# Minibinder mutations against the arsenical resistance operon repressor

Target, the arsenical resistance operon repressor: MREPLNATSAIEMAARFKALADPVRLQLLSSVASHAGGEACVCDISARVEVSQPTISHHLKVLRDAGLLTSQRRASWVYYAVVPAALNALSTLLSVQADTAPTAGAPA

Starting binder: SSDDDEREIAVLIIVVASLIKLLSLRYNGGSKAELRAIVDRARRQVARYPPKVRRHADKIIDDMESLAERAS

Backbone model:
């Protein structure tokens, strides 16, 4: 039987879902991912969303603190990029494997 | 209103699941066709909701489409 999420992993995943439970933050995550090179600064993002740059900056920090984005300072701007491993972990969790649900606790 | 809140939550669930699946697949070498299928499904699922409820979702799906266009 596969083990359920341990306490540390559950805390991590819950923090990520809390960060994603906001339509603006979802839009910002998708916007960062869709930029050429897979990274974007607030100036790049503000041309595509209808919120102020300070608000964008706050939301990006929330996503970063949840482990969904990394950041790098370049001159006077901070650039953000998605964390593929975090996305993969969330995708695996959301799959639930309904088509392979375990019957004896040993799913393939 | 509470009806709009329930619809917004339903739409949020659709786009969270779709975006995570698309991004994970994109970064694991998913084909353009596979990514577009996720985009098309998400767009169909949200299309049944009023524009005021789905405005954020539409923008997210547009970004997903851009990601799919840049794939391989």
């Amino acid at each position: 039987m596969r083990e359920p999420l341990n306490a540390t992993s559950a805390i991590e995943m819950a923090a990520r879902f809390k960060a994603l439970a906001d339509p603006v933050r979802l839009q910002l995550l998708s916007s960062v991912a869709s930029h050429a090179g897979g990274e974007a600064c607030v100036c790049d993002i503000s041309a595509r969303v209808e919120v102020s740059q300070p608000t964008i900056s706050h939301h990006l920090k929330v996503l970063r603190d949840a482990g969904l984005l990394t950041s790098q300072r370049r001159a006077s701007w901070v650039y953000y990029a998605v964390v593929p491993a975090a996305l993969n972990a969330l995708s695996t969790l959301l799959s639930v494997q309904a088509d392979t649900a375990p019957t004896a606790g040993a799913p393939a | 209103s509470s009806d709009d809140d329930e619809r917004e939550i339903a739409v949020l669930i659709i786009v969270v699941a779709s975006l995570i699946k698309l991004l994970s697949l994109r970064y694991n070498g998913g084909s353009k066709a596979e990514l577009r299928a996720i985009v098309d499904r998400a767009r169909r699922q949200v299309a049944r909701y009023p524009p005021k409820v789905r405005r954020h979702a539409d923008k997210i799906i547009d970004d997903m489409e851009s990601l799919a266009e840049r794939a391989s």

All structures and effects on binding are model predictions, untested by experiment.

## Round 1: I to L at position 20, Y to S at 27, I to L at 60, L to N at 67

Predicted binding is much weaker, and the starting design remains the incumbent, the best so far. On the binder's first helix, I20 meets target L20, L90, S91 and L94, while Y27 covers target V82, P84 and L87. On its third helix, I60 meets target L26 and Q27, and L67 meets target A33 and S34. The variant cannot be placed reliably, perhaps because these nonpolar contacts all change together.

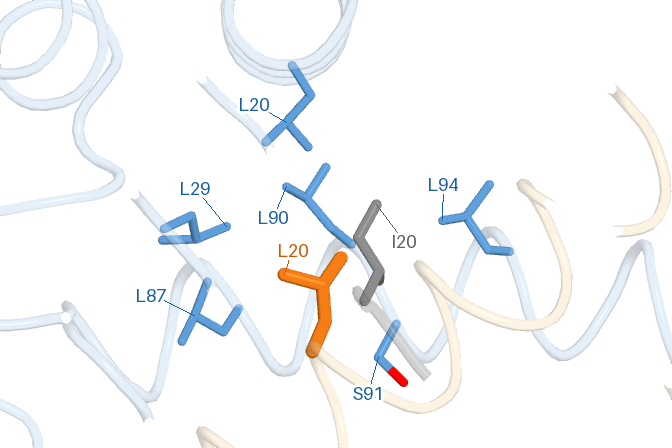
I to L at position 20 near target L20, L90 and L94, with the old side chain gray, the new one orange and target residues blue. Throughout, dashed lines are the polar contacts of just the one model drawn; the description keeps to bonds found in a majority of the models.

## Round 2: I to Y at position 20, R to P at 70

This variant is expected to be a far weaker binder and is discarded. Its placement is uncertain. Tyrosine may crowd the target's leucines, while proline strains helices and cannot replace the hydrogen bond from binder R70 to the backbone of target S34.

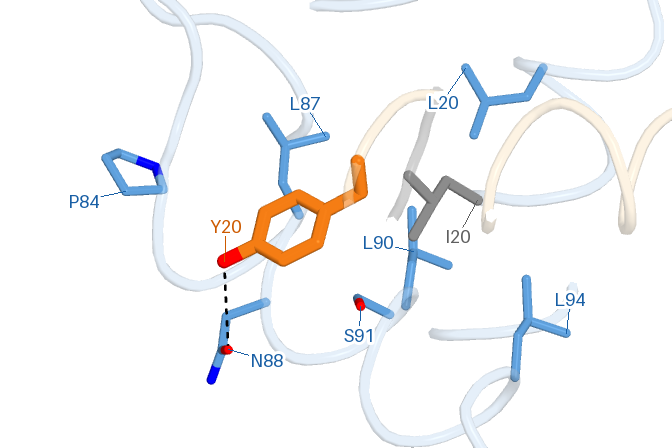
I to Y at position 20 beside target L20, L87, L90 and L94.

## Round 3: I to V at position 60

The design is predicted to bind much more tightly and becomes the incumbent. Valine keeps isoleucine's contacts with target L26 and Q27, and binder V15 now reaches L26 too. Removing a carbon may let the helices settle closer to the target.

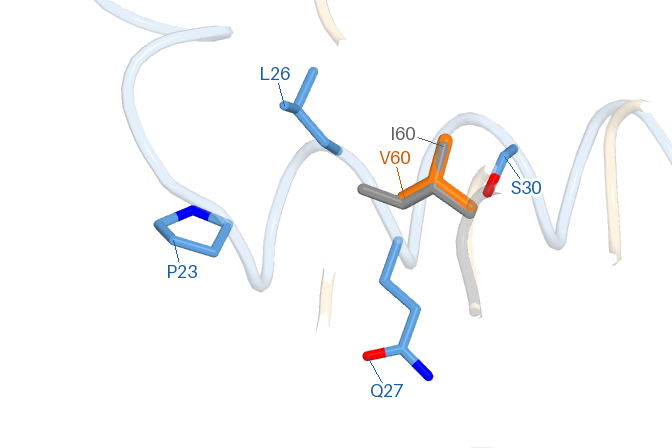
I to V at position 60 beside target L26 and Q27.

## Round 4: L to T at position 12, I to V at 20, Y to L at 27, D to N at 63

These mutations are expected to reduce affinity sharply and are dropped. Binder position 12 loses target A21 and L26, position 20 keeps only L90 and S91, and position 27 trades P84 for V82. Binder D63 hydrogen-bonds to target S30 and the S31 backbone, whereas asparagine only grazes Q27. The losses are too widespread to assign to one mutation.

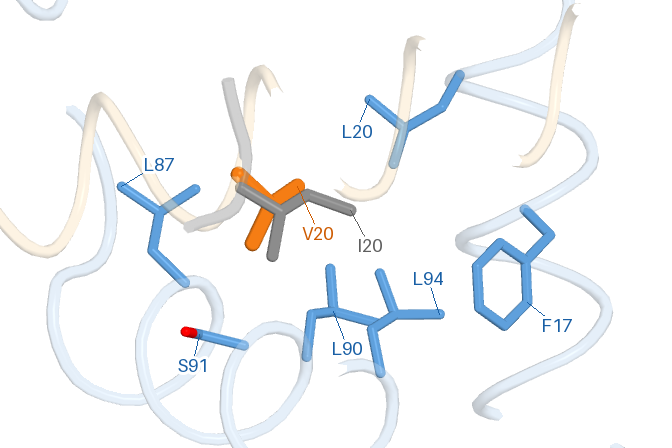
I to V at position 20 near target L20, L90, S91 and L94.

## Round 5: V to M at position 16, A to G at 17, D to W at 63, R to N at 70

Predicted binding is far weaker, so the incumbent stays. Binder M16 adds target F17 and L20 to its L26 contact, and binder W63 spreads over target S30, S31, S34 and R48. However, positions 63 and 70 lose their hydrogen bonds, and glycine may loosen the first helix. The extra packing apparently does not compensate.

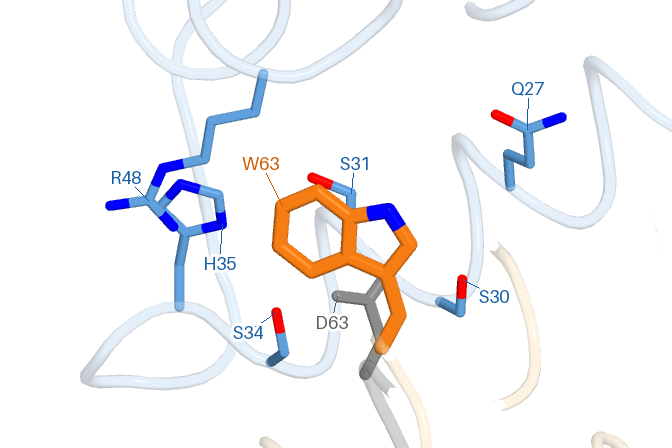
D to W at position 63 beside target S30, S31, S34 and R48.

## Round 6: A to L at position 17, Y to M at 27

The variant is predicted to bind more weakly and is set aside. Binder L17 rests against target L94, which alanine only brushes, and binder M27 adds target L87 to tyrosine's P84 contact. These gains do not explain the outcome.

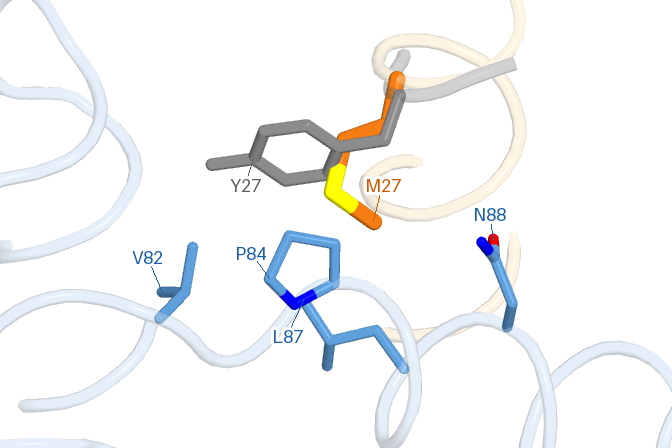
Y to M at position 27 near target P84 and L87.

## Round 7: N to E at position 28, D to L at 63

This pair is expected to reduce affinity greatly and is not kept. No dependable binding arrangement emerges. Binder N28 hydrogen-bonds to target N88, which the longer, charged glutamate may suit poorly. Leucine cannot reproduce the bonds from binder D63 to target S30 and S31.

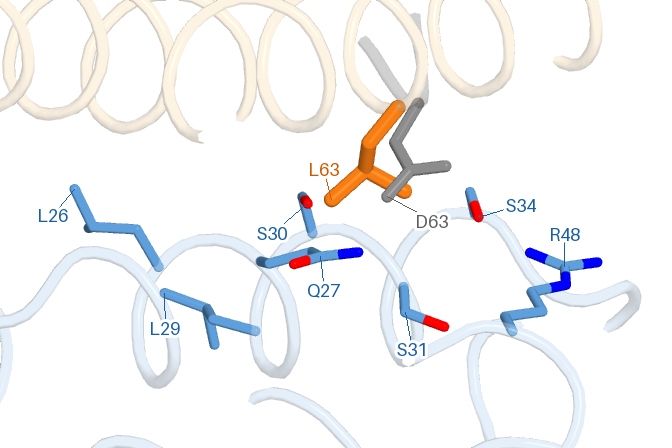
D to L at position 63, overlaid on the earlier design's pose, near target S30, S31 and S34.

## Round 8: L to I at position 12, L to F at 23, H to Q at 56, D to N at 63

The result is expected to be a much weaker binder, leaving the incumbent in place. In the incumbent, L23 fits among target L29, A33 and L87, and H56 rests on target P23. Phenylalanine may be too bulky at 23, but the variant's uncertain placement leaves the cause open.

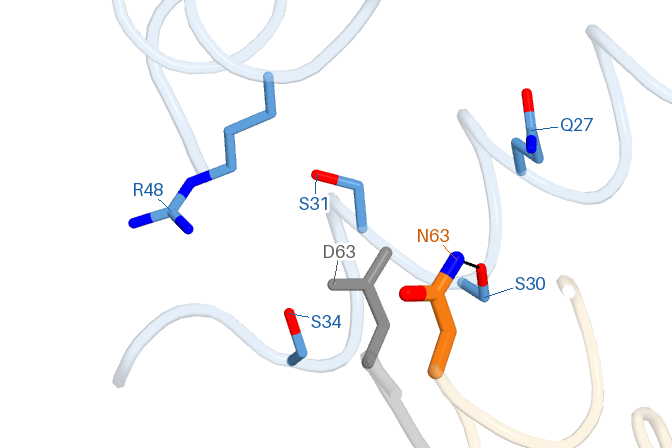
D to N at position 63 near target Q27, S30 and S31.

## Round 9: V to T at position 60, D to N at 63

Predicted binding is much stronger, and both mutations are carried forward. Binder T60 still touches target L26 and adds a hydrogen bond to the Q27 backbone. Binder N63 bonds to that backbone too, keeping the bond to target S30 but losing the one to S31. Threonine is about valine's size, and both new side chains can donate hydrogen bonds, which plausibly suits this polar stretch. N63 also appears in rounds 4 and 8, so any benefit depends on context.

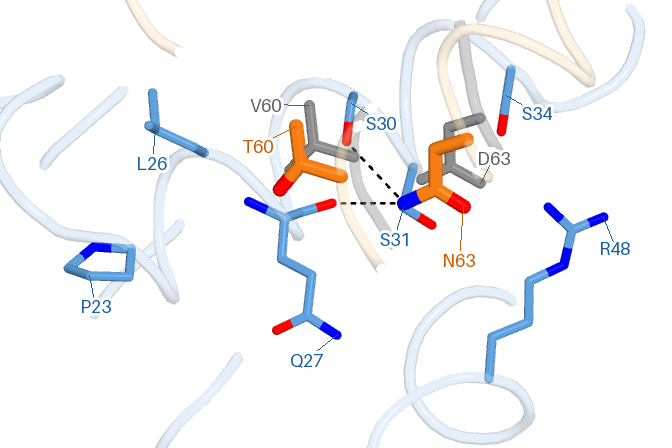
V to T at position 60 and D to N at 63 beside target L26, Q27, S30 and S31.

## Round 10: I to S at position 20, Y to L at 27

The design is predicted to bind far more weakly and is discarded. It has no reliable placement. Serine at binder position 20 probably leaves the target's leucines poorly covered, while leucine at 27 removes the ring lying against target V82 and P84.

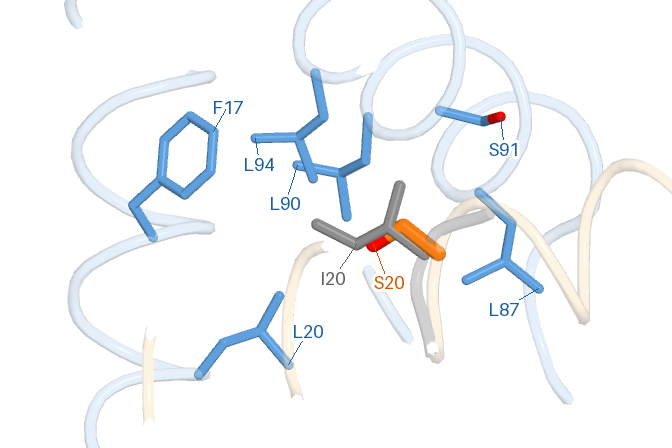
I to S at position 20 near target L20, L90 and L94.

## Round 11: K to A at position 59, T to I at 60, N to D at 63, L to I at 67

This set is expected to reduce affinity and is dropped. Binder position 59 loses its salt bridge to target E50. Positions 60 and 63 return to their starting residues and give up their bonds to the target's Q27 backbone, while binder V15 and L19 lose target L26. These losses probably matter more than position 67, which keeps its contacts.

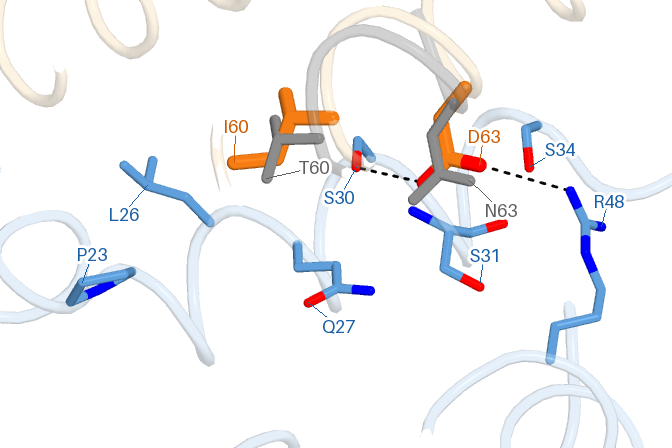
T to I at position 60 and N to D at 63 beside target L26, Q27 and S30.

## Round 12: I to V at position 20, H to S at 56, K to F at 59, L to I at 67

The variant is predicted to bind more tightly and becomes the incumbent. Binder V20 trades target L20 for L87, retaining L90, S91 and L94. Binder S56 replaces histidine's packing with hydrogen bonds to target Q27 and the P23 backbone. Binder F59 gives up the salt bridge but lies against target Q27, R48 and V49, and I67 keeps target A33 and S34. Binder N63 exchanges its Q27 backbone bond for one to target S31. The new contacts at 56 and 59 may help, but no mutation is isolated.

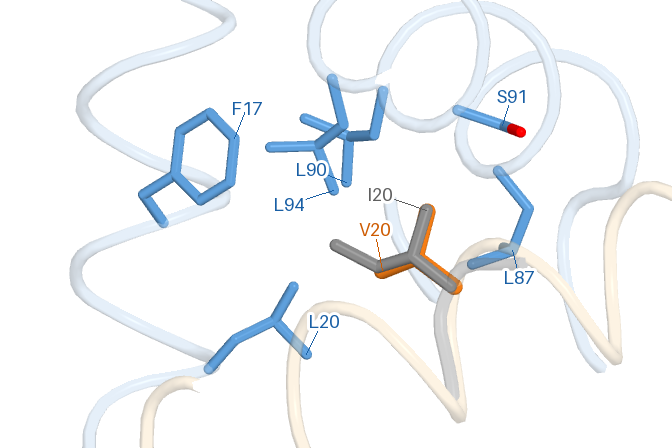
I to V at position 20 among target L87, L90, S91 and L94.

## Round 13: L to A at position 12, S to N at 24

Predicted binding is much weaker, and the incumbent stands. Alanine no longer reaches target A21 or L26. Binder N24 leans on target S91 instead of bonding to N88, and binder N28 loses its N88 bond too. The first helix appears to loosen at both ends of its contact surface.

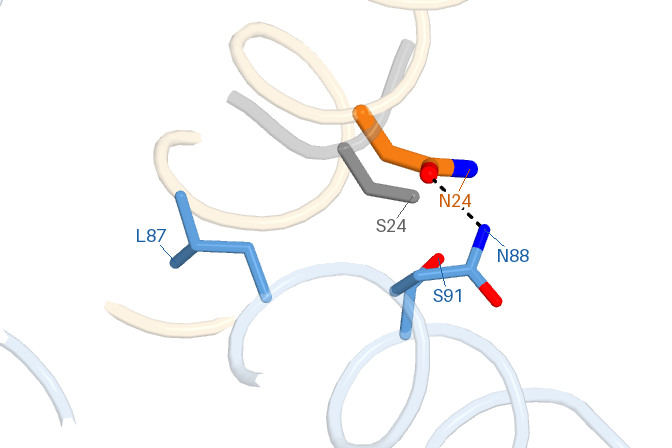
S to N at position 24 near target N88 and S91.

## Round 14: L to I at position 12, N to Q at 28, T to I at 60, I to F at 67

This variant is expected to be a far weaker binder and is not retained. Its position on the target is uncertain. Isoleucine removes the hydroxyl that binder T60 offers the target's Q27 backbone, and the other mutations may disturb the fit against target L26, N88 and A33.

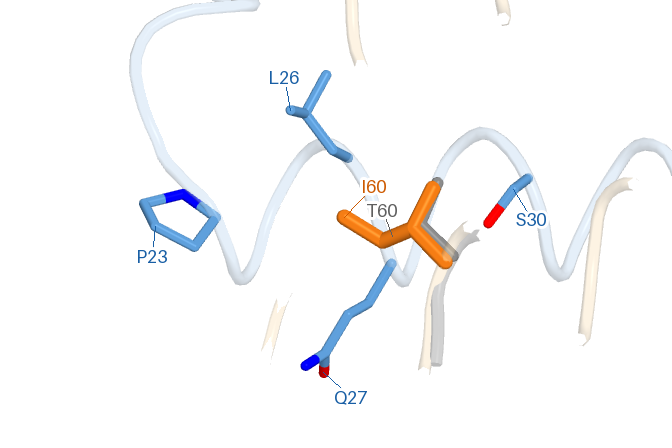
T to I at position 60, overlaid on the earlier design's pose, beside target L26 and Q27.

## Round 15: R to S at position 70

Predicted binding is essentially unchanged, so the incumbent keeps R70. Serine loses the hydrogen bond to the target's S34 backbone and makes no lasting contact, while binder L12 gains target D22. That bond, near the binder's end, seems dispensable.

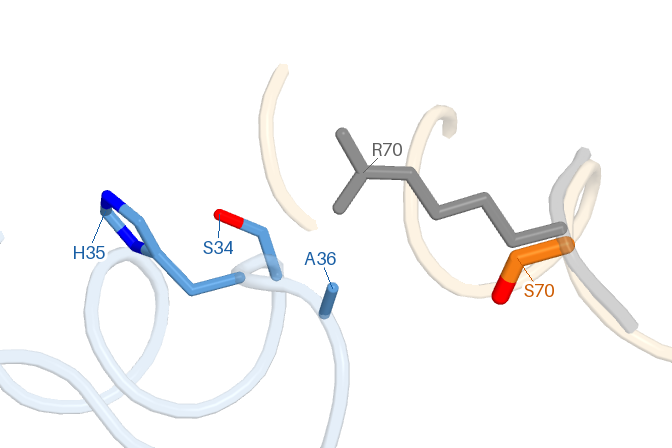
R to S at position 70 near target S34, H35 and A36.

## Round 16: L to Q at position 12, L to N at 23

The pair is expected to reduce affinity severely and is discarded. The variant cannot be placed with confidence. Polar amides probably make poor partners for target A21 and L26 at position 12, and for target L29, A33 and L87 at position 23.

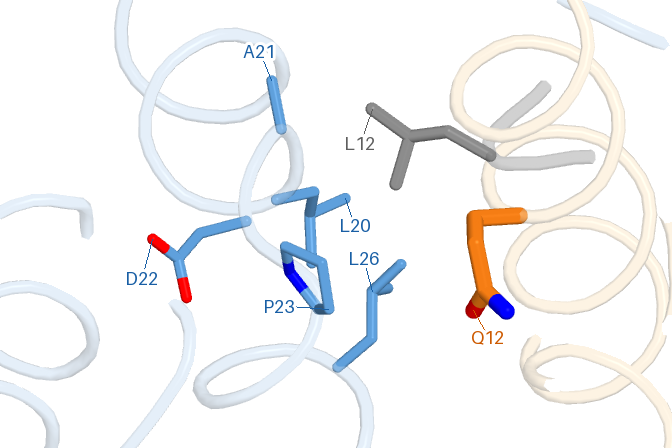
L to Q at position 12 near target A21 and L26.

## Round 17: K to T at position 21, T to W at 60

The design is predicted to bind far more weakly, and the incumbent stays. No reliable placement is found. Binder K21 only skims target S91, so the likelier cause is tryptophan crowding target L26 and Q27, where smaller residues fare better.

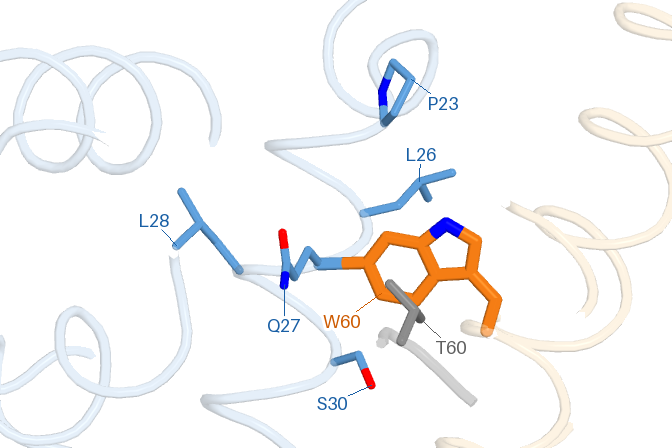
T to W at position 60 near target P23, L26 and Q27.

## What the predictions favor

The best design comes from round 12 and is predicted to bind much more tightly than the start, with a confidently modelled interface. Its sequence is: SSDDDEREIAVLIIVVASLVKLLSLRYNGGSKAELRAIVDRARRQVARYPPKVRRSADFTIDNMESIAERAS

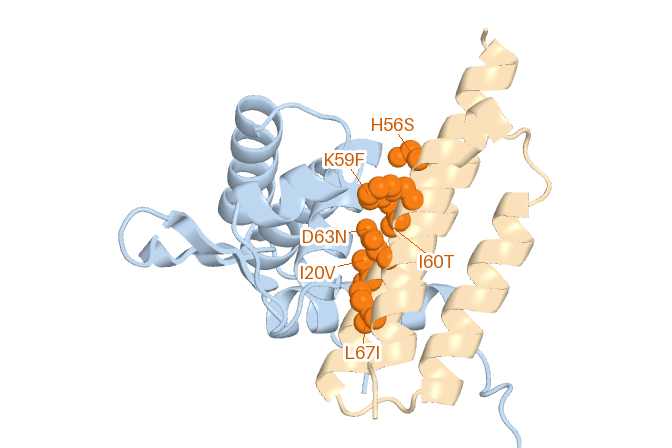
The final complex, with the target pale blue, the binder pale orange and side chains that differ from the start as orange spheres.

On the binder's first helix, the predictions favor nonpolar L12, V15, V16, L19 and L23 against the target surface around L26 and L29. Position 20 suits valine or isoleucine against target L90 and L94. Binder Y27 covers target V82 and P84, while S24 and N28 hydrogen-bond to target N88.

On the third helix, they favor compact polar residues, S56, T60 and N63, facing the target from P23 to S31, with F59 against target R48 and V49 and I67 against A33 and S34. Position 70 tolerates serine. The clearest single predicted gain comes from a smaller side chain at 60.

Variants with polar residues at binder positions 12, 20 or 23, or bulky ones at 20, 23, 60 or 63, all have weaker predicted binding. Those choices look best avoided, although each is tested only alongside other mutations.